User: The target is UCP020217 from Desulfonema limicola: MYREKKGNILGRHRNLAWKLAEEAAGLLKKLFCAQKVVVFGSLTSETNFTEWSDIDLAAWGLPLCDYYKAVAAVTGLSPDFEINLVVPGMCSESLLKKIMTQGIAI

The starting nanobody, numbered sequentially like the target, is: EVQLQESGGGLVQAGGSLRLSCAASGSISNVIYNGWYRQAPGKQREVVAVIIDNGGKYYVDSVKGRFTISRDNAKNTVYLQMNSLKPEDTAVYYCNVVTFGGEIVVEWGKGTLVTVSS

The two are predicted to dock like this:
């Protein structure tokens, strides 16, 4: 019983995180020229996303000079989740490959 | 330090209009972002509208065409004009401001209740 109740709370938490990720992508596309936004990291896993997990986003087409403004904007979206935003020019090749192969475009 | 206060909430019939205001006290600099959010009972706080420093605006799909965000920089005040209100717009509405002068700082208002009756 306790395990099922905790599992439901974590599942609801993950669903809220997905909804927020979609709003962040919409904001990034509308206001910061993002052409493609990909969710990666633990949010893409049904079992690895915890109450301590961040939302990890990668954005293409976002001018590097606007990066910190974009980070500020997505930081303002919720007090409940931390959103980590990366752009391709900041990624190692190995991270970028992981994002492109394991991430979910939104 | 900046403090935000929302006003303009209240009870309104479906189809009606309200204008929310978000006044900032104190000195504000390096504003990147102002936003309006809402939280209905039992739900997560969700974005409603955003305006950024270059004047670009973003709206969630459920309010597009009905709500308008605007900013008066001389008064340090952000507005949300809400037209064609629906019962599903009932929520506590919050504003925020995000600044960047070396680190990101987010300040939230205390909220104003909007109730839309059928």
């Amino acid at each position: 019983m306790y395990r099922e109740k905790k599992g439901n709370i974590l599942g609801r938490h993950r669903n809220l995180a997905w909804k927020l990720a979609e709003e962040a992508a919409g904001l990034l596309k509308k206001l910061f020229c993002a052409q493609k936004v990909v969710v990666f990291g633990s949010l893409t896993s049904e079992t690895n996303f915890t109450e301590w997990s961040d939302i990890d986003l990668a954005a293409w087409g976002l001018p590097l000079c606007d990066y910190y403004k974009a980070v500020a904007a997505v930081t303002g979206l919720s007090p409940d989740f931390e959103i980590n935003l990366v752009v391709p020019g900041m990624c190692s090749e190995s991270l970028l490959k992981k994002i492109m192969t394991q991430g979910i475009a939104i | 330090e900046v403090q935000l206060q929302e006003s303009g909430g209240g009870l309104v019939q479906a189809g009606g209009s309200l204008r929310l205001s978000c006044a900032a006290s104190g000195s504000i600099s390096n504003v990147i972002y102002n936003g309006w959010y809402r939280q209905a009972p039992g739900k997560q706080r969700e974005v409603v509208a955003v305006i950024i420093d270059n004047g670009g605006k973003y709206y969630v799909d459920s309010v597009k065409g009905r709500f308008t965000i605007s900013r008066d920089n001389a008064k340090n005040t952000v507005y949300l004009q809400m037209n064609s209100l629906k019962p599903e717009d009932t929520a506590v509405y919050y504003c925020n401001v995000v600044t960047f002068g070396g680190e990101i700082v987010v300040e939230w208002g205390k909220g104003t209740l909007v109730t839309v009756s059928s």

Where do they meet?

Advisor: On a mostly helical target surface, where hydrophobic Leu27, Leu31, Phe32 and Leu77 and small Ala72, Ala73 and Gly76 lie among charged residues such as Glu23 and Lys69. All three nanobody CDR loops and some framework take part. Structures and outcomes here are computed, not measured, and reflect a model's view of each interface. Each design is compared with the reference, the best so far.

User: How does V50A with D53S fare against the starting reference?

Advisor: Worse, by prediction, with no reliable pose. In CDR2, Val50 rests on target Leu27 and Asp53 forms a salt bridge with target Lys69. The replacements remove bulk and charge, and either loss could matter.

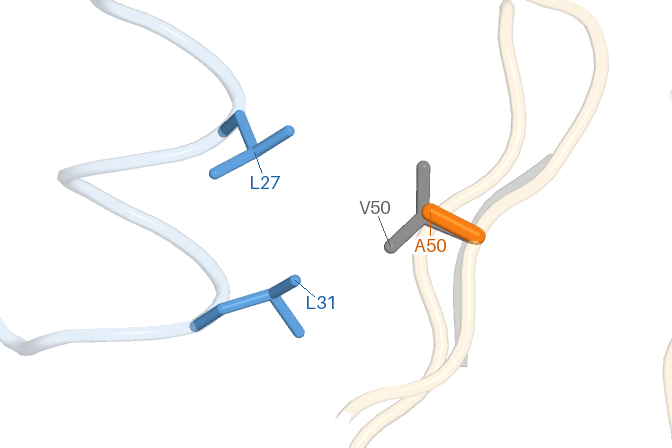
V50A near target Leu27 and Leu31, with the old side chain gray, the new orange and target residues blue. These views use one predicted model apiece and draw its polar contacts as dashes; the description keeps to bonds found in a majority of the models.

User: Does I52L with G101S affect binding?

Advisor: It seems to: predicted binding weakens. Leu52 keeps isoleucine's contacts with target Leu31 and Phe32, CDR3 position 101 makes no lasting contact either way, and binder Tyr33 gains backbone hydrogen bonds. The contacts don't explain the decline.

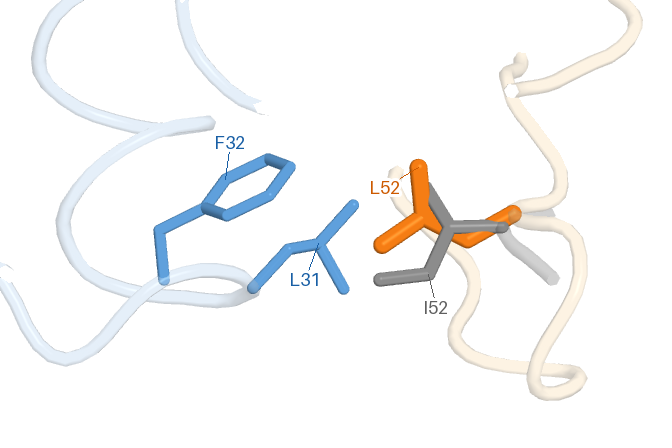
I52L beside target Leu31 and Phe32.

User: Would I32P outcompete the reference?

Advisor: No, it is predicted to lose badly, and its placement is uncertain. Ile32 in CDR1 lies against target Lys69 and Ala72. Proline may spoil that fit or distort the loop.

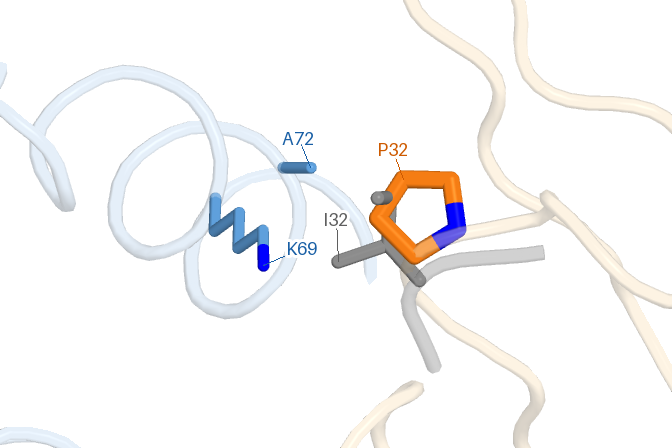
I32P beside target Lys69 and Ala72.

User: Would I32Q with I52L tighten or loosen the grip?

Advisor: Loosen it greatly, the model suggests, leaving no dependable pose. The earlier Leu52 design keeps its pose, so suspicion falls on polar glutamine displacing isoleucine beside target Ala72.

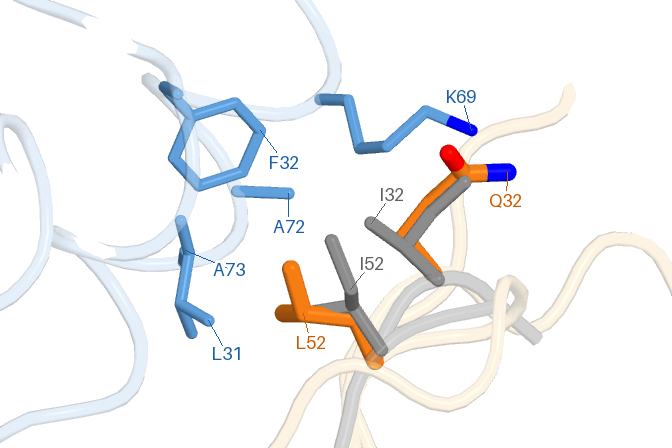
I32Q and I52L with target Leu31, Phe32, Lys69 and Ala72.

User: Does binding survive N96F with V106G intact?

Advisor: No, it is expected to weaken sharply, without a settled pose. In CDR3, Asn96 hydrogen-bonds to the backbone of target Gly76, which phenylalanine's side chain cannot do. Val106 only grazes target Thr75, but glycine could slacken the loop.

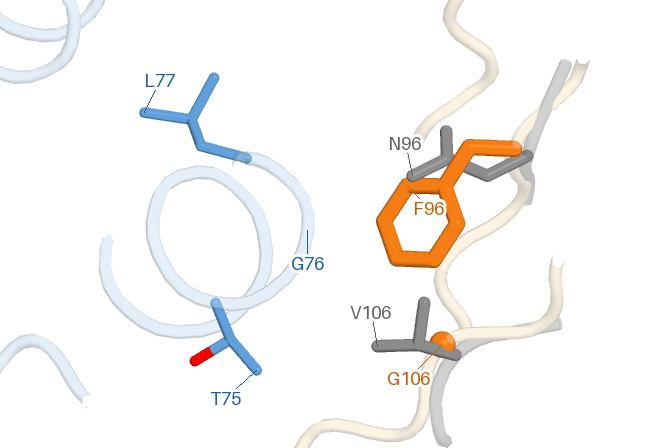
N96F and V106G overlaid on the reference pose, near target Thr75 and Gly76.

User: How would you classify binding after G56L with Y58D?

Advisor: Greatly decreased in the prediction, with no clear pose. In CDR2, Gly56 skims target Leu31, while Tyr58 covers target Gly26, Leu27, Lys30 and Leu31 and hydrogen-bonds to Glu23. Aspartate probably cannot cover that patch and may repel Glu23.

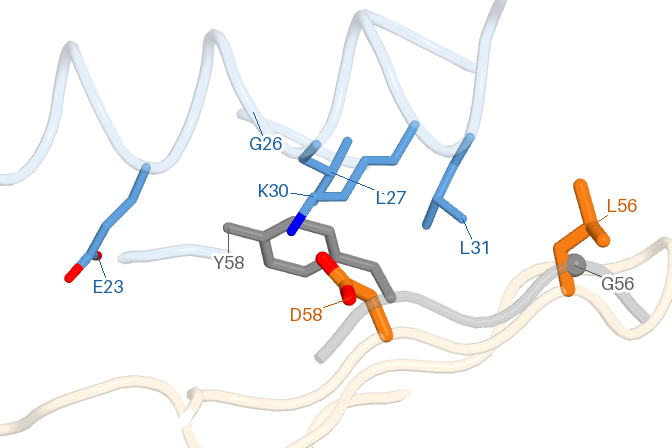
G56L and Y58D along target Glu23, Leu27, Lys30 and Leu31.

User: How does D53Y with K57T compare?

Advisor: It is predicted to fare better and becomes the reference. Tyr53 gives up the salt bridge but still leans on target Lys69, whose long hydrocarbon stem can suit a ring. Thr57, like the lysine before it, only brushes target Lys30 and Leu31, though shedding a positive charge there may help. The credit cannot be divided.

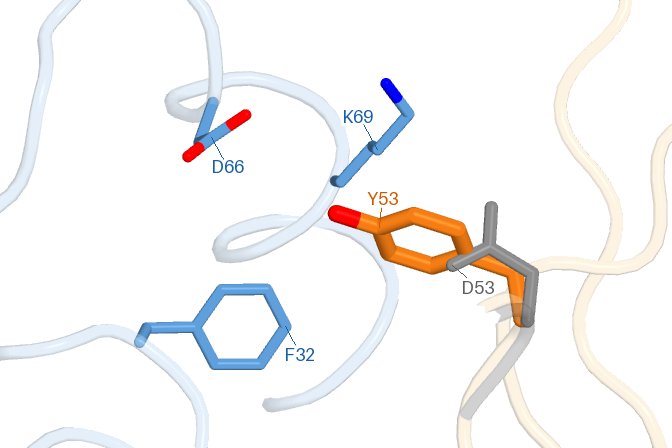
D53Y near target Phe32, Asp66 and Lys69.

User: Does I32V with Y53K change binding?

Advisor: Apparently so: modelled binding weakens greatly and the pose becomes doubtful. Both binder positions touch target Lys69. Valine offers it less surface, and lysine brings a like charge.

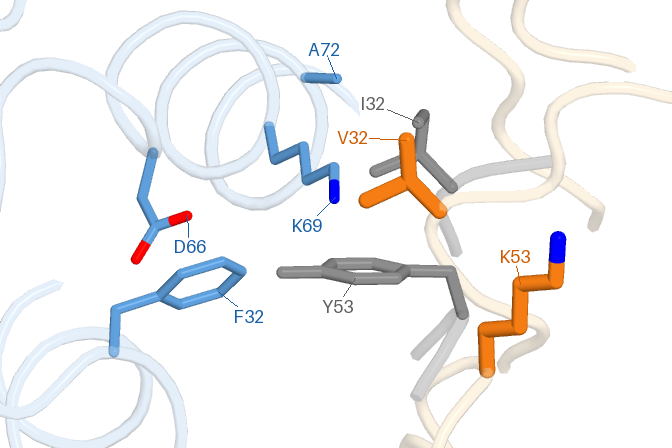
I32V and Y53K around target Lys69 and Ala72.

User: Would Y58S with I104V beat the reference?

Advisor: No, it is expected to fall far behind, with no trustworthy pose. Serine removes the ring over target Leu27 and Leu31, while valine shortens CDR3's reach toward target Val71, Ala72 and Thr75. Both plausibly cost packing.

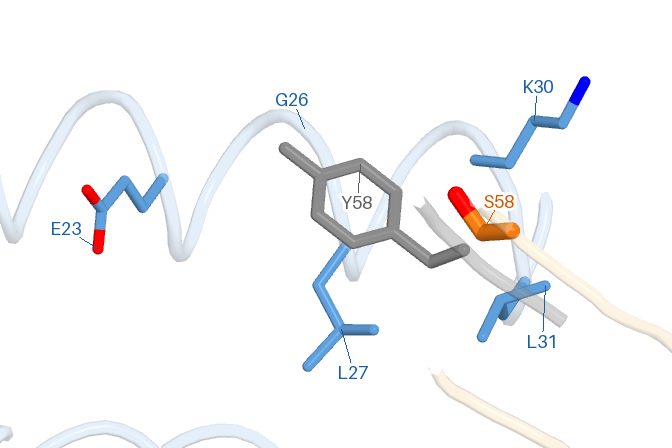
Y58S facing target Gly26, Leu27, Lys30 and Leu31.

User: Would Y58V with N96L tighten or loosen the hold?

Advisor: Loosen it markedly, by prediction, and no firm pose emerges. Valine is hydrophobic but lacks tyrosine's breadth, and leucine lacks the amide that bonds to target Gly76. Either could be responsible.

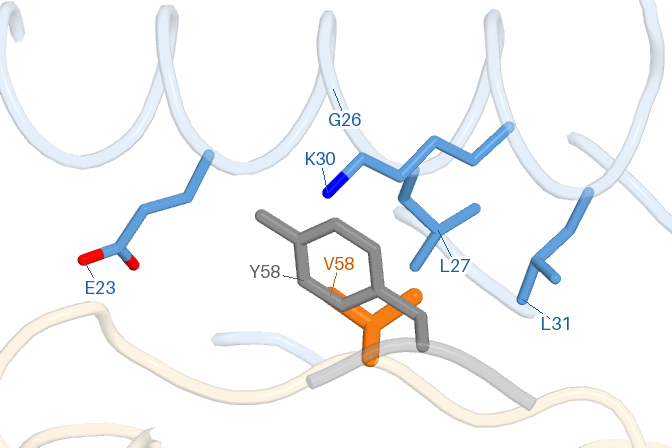
Y58V facing target Gly26, Leu27, Lys30 and Leu31.

User: Does binding come through G56T with F100V intact?

Advisor: No, computed binding drops steeply and the pose is unresolved. Phe100 in CDR3 meets target Tyr68, which valine may be too short to reach. Threonine could also strain CDR2 where glycine allows unusual backbone angles.

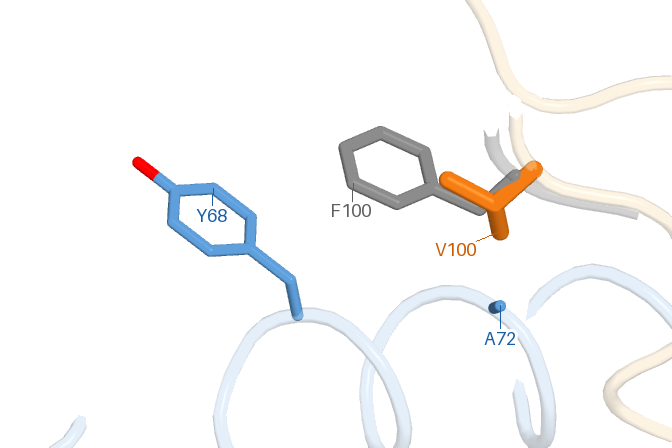
F100V near target Tyr68 and Ala72.

User: Is binding increased, decreased or unchanged by I52V with Y53H?

Advisor: Much decreased, the model predicts, with no convincing pose. These CDR2 neighbors cover target Leu31, Phe32 and Lys69, and shrinking both may leave too little nonpolar contact.

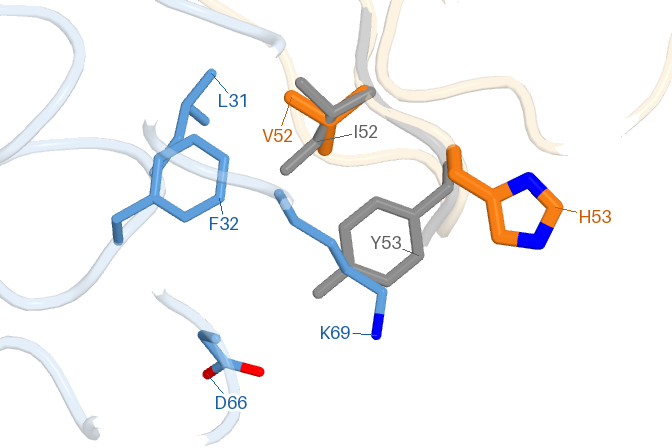
I52V and Y53H overlaid on the reference pose, near target Leu31, Phe32 and Lys69.

User: How does I32R with Y33F fare?

Advisor: Far worse in the prediction, with its placement in doubt. Arginine puts a positive charge by target Lys69, a plausible liability. Phenylalanine removes only the hydroxyl from Tyr33, which lies over target Ala73, Gly76 and Leu77.

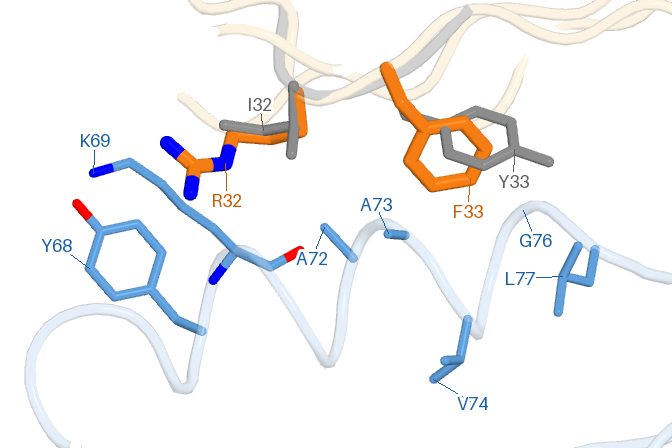
I32R and Y33F overlaid on the reference pose, near target Lys69, Ala73 and Gly76.

User: Does Y58W with F100I affect binding?

Advisor: It seems to: predicted binding improves greatly, making this the reference. Trp58 keeps tyrosine's contacts and also packs against target Glu23. Ile100 retains target Tyr68 and adds Ala72, while binder Ile104 now reaches Tyr68 too. Fuller packing at both sites may explain the gain, though neither replacement is isolated.

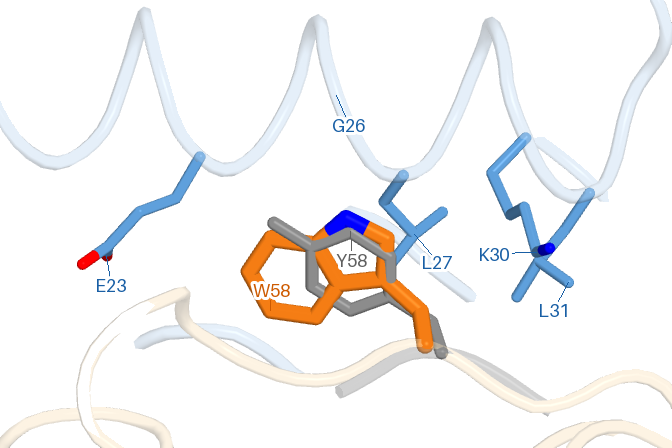
Y58W along target Glu23, Gly26, Leu27, Lys30 and Leu31.

User: Would V98F outcompete that design?

Advisor: No, it is predicted to lose heavily, lacking a credible pose. Val98 in CDR3 sits against target Ala72, where a ring probably has no room.

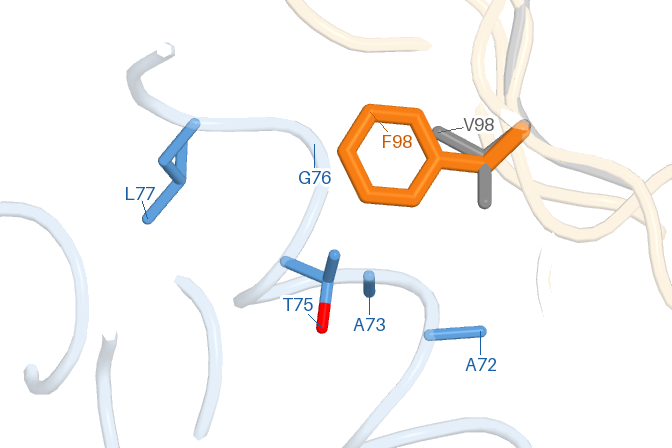
V98F overlaid on the reference pose, near target Ala72, Thr75 and Gly76.

User: Would Y33S tighten or loosen the grip?

Advisor: Tighten it, the model indicates, so it becomes the reference. Tyr33 presses on target Ala73 and Gly76, whereas serine hardly touches Ala73. Elsewhere, binder Arg45 gains target Pro79, binder Tyr53 gains target Phe32, and binder Thr57 gains a backbone hydrogen bond to target Lys30. Removing the ring may let the nanobody settle closer.

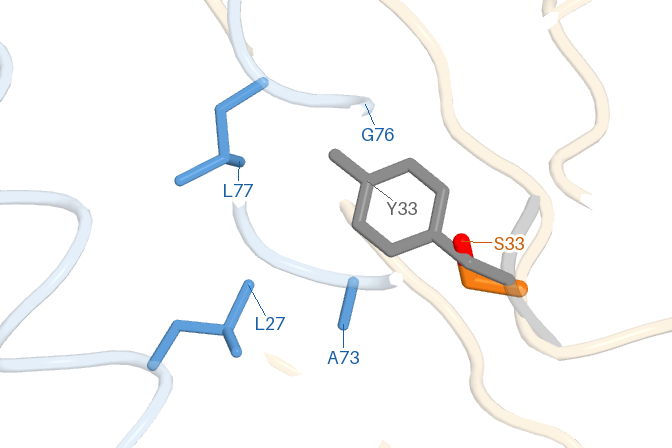
Y33S near target Ala73, Gly76 and Leu77.

User: Does binding survive I32V with I104S intact?

Advisor: No, it is predicted to weaken. Val32 keeps target Lys69 and Ala72 and adds Ala73, but Ser104 retains only Ala72, losing Tyr68, Val71 and Thr75. That lost hydrophobic cover is the likelier cause. Binder Tyr53 also leaves target Phe32.

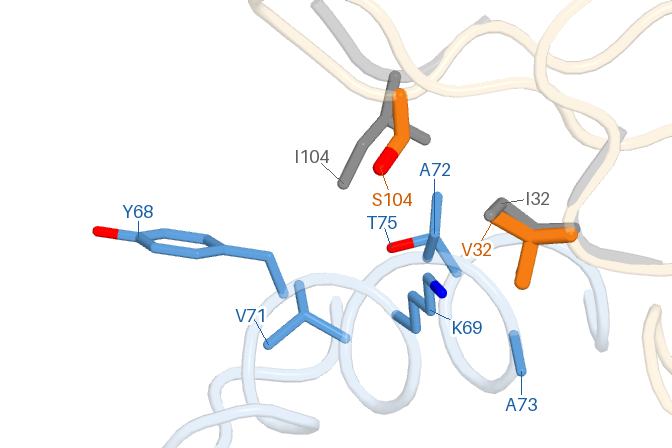
I32V and I104S with target Tyr68, Lys69, Val71, Ala72 and Thr75.

User: How would you classify binding after I32E with Y53E?

Advisor: Decreased, by prediction. Glu32 still touches target Lys69 and Ala72, and Glu53 forms a salt bridge with Lys69. However, position 53 loses target Phe32 and binder Ile104 loses target Tyr68. The charge pairing apparently does not repay the lost packing.

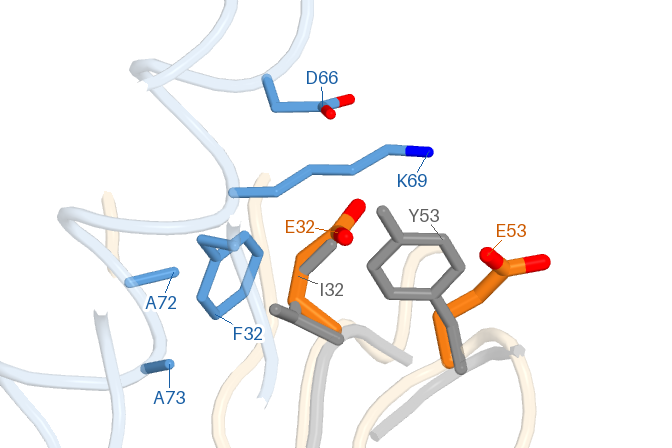
I32E and Y53E near target Phe32, Lys69 and Ala72.

User: Which design is best overall?

Advisor: The one carrying Y33S, D53Y, K57T, Y58W and F100I, predicted to bind far better than the start, with a confidently modelled interface: EVQLQESGGGLVQAGGSLRLSCAASGSISNVISNGWYRQAPGKQREVVAVIIYNGGTWYVDSVKGRFTISRDNAKNTVYLQMNSLKPEDTAVYYCNVVTIGGEIVVEWGKGTLVTVSS

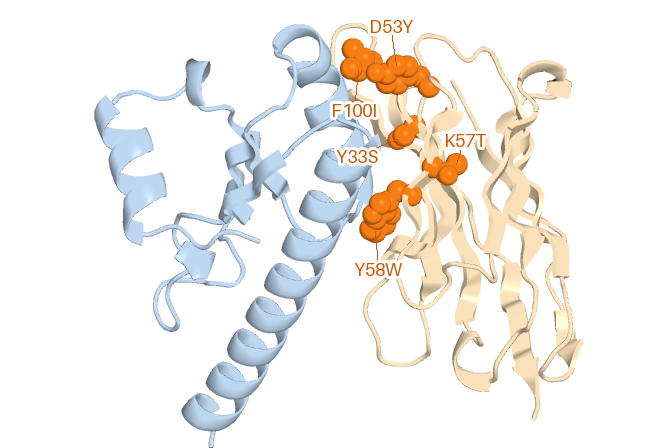
The final complex, with the target pale blue, the binder pale orange and replaced side chains as orange spheres.

User: What does this target want from a binder?

Advisor: The predictions favor broad, well-fitted nonpolar contact. In CDR2, that means a large aromatic at 58 over the target helix from Glu23 to Leu31, Val50 and Ile52 on the neighboring hydrophobic patch, and tyrosine at 53 between target Phe32 and Lys69. Around target Ala72, they favor branched aliphatic side chains in binder Ile32, Val98, Ile100 and Ile104, with small serine at 33.

The favored design also keeps binder Tyr37 and Asn96 hydrogen-bonded to the backbone of target Gly76, and binder Glu46 paired with target Lys19. The predictions discourage proline at 32, a ring at 98, shrinking 58 or 104, nonpolar replacements at 96 and positive charge beside target Lys69, although only the first two rest on single replacements.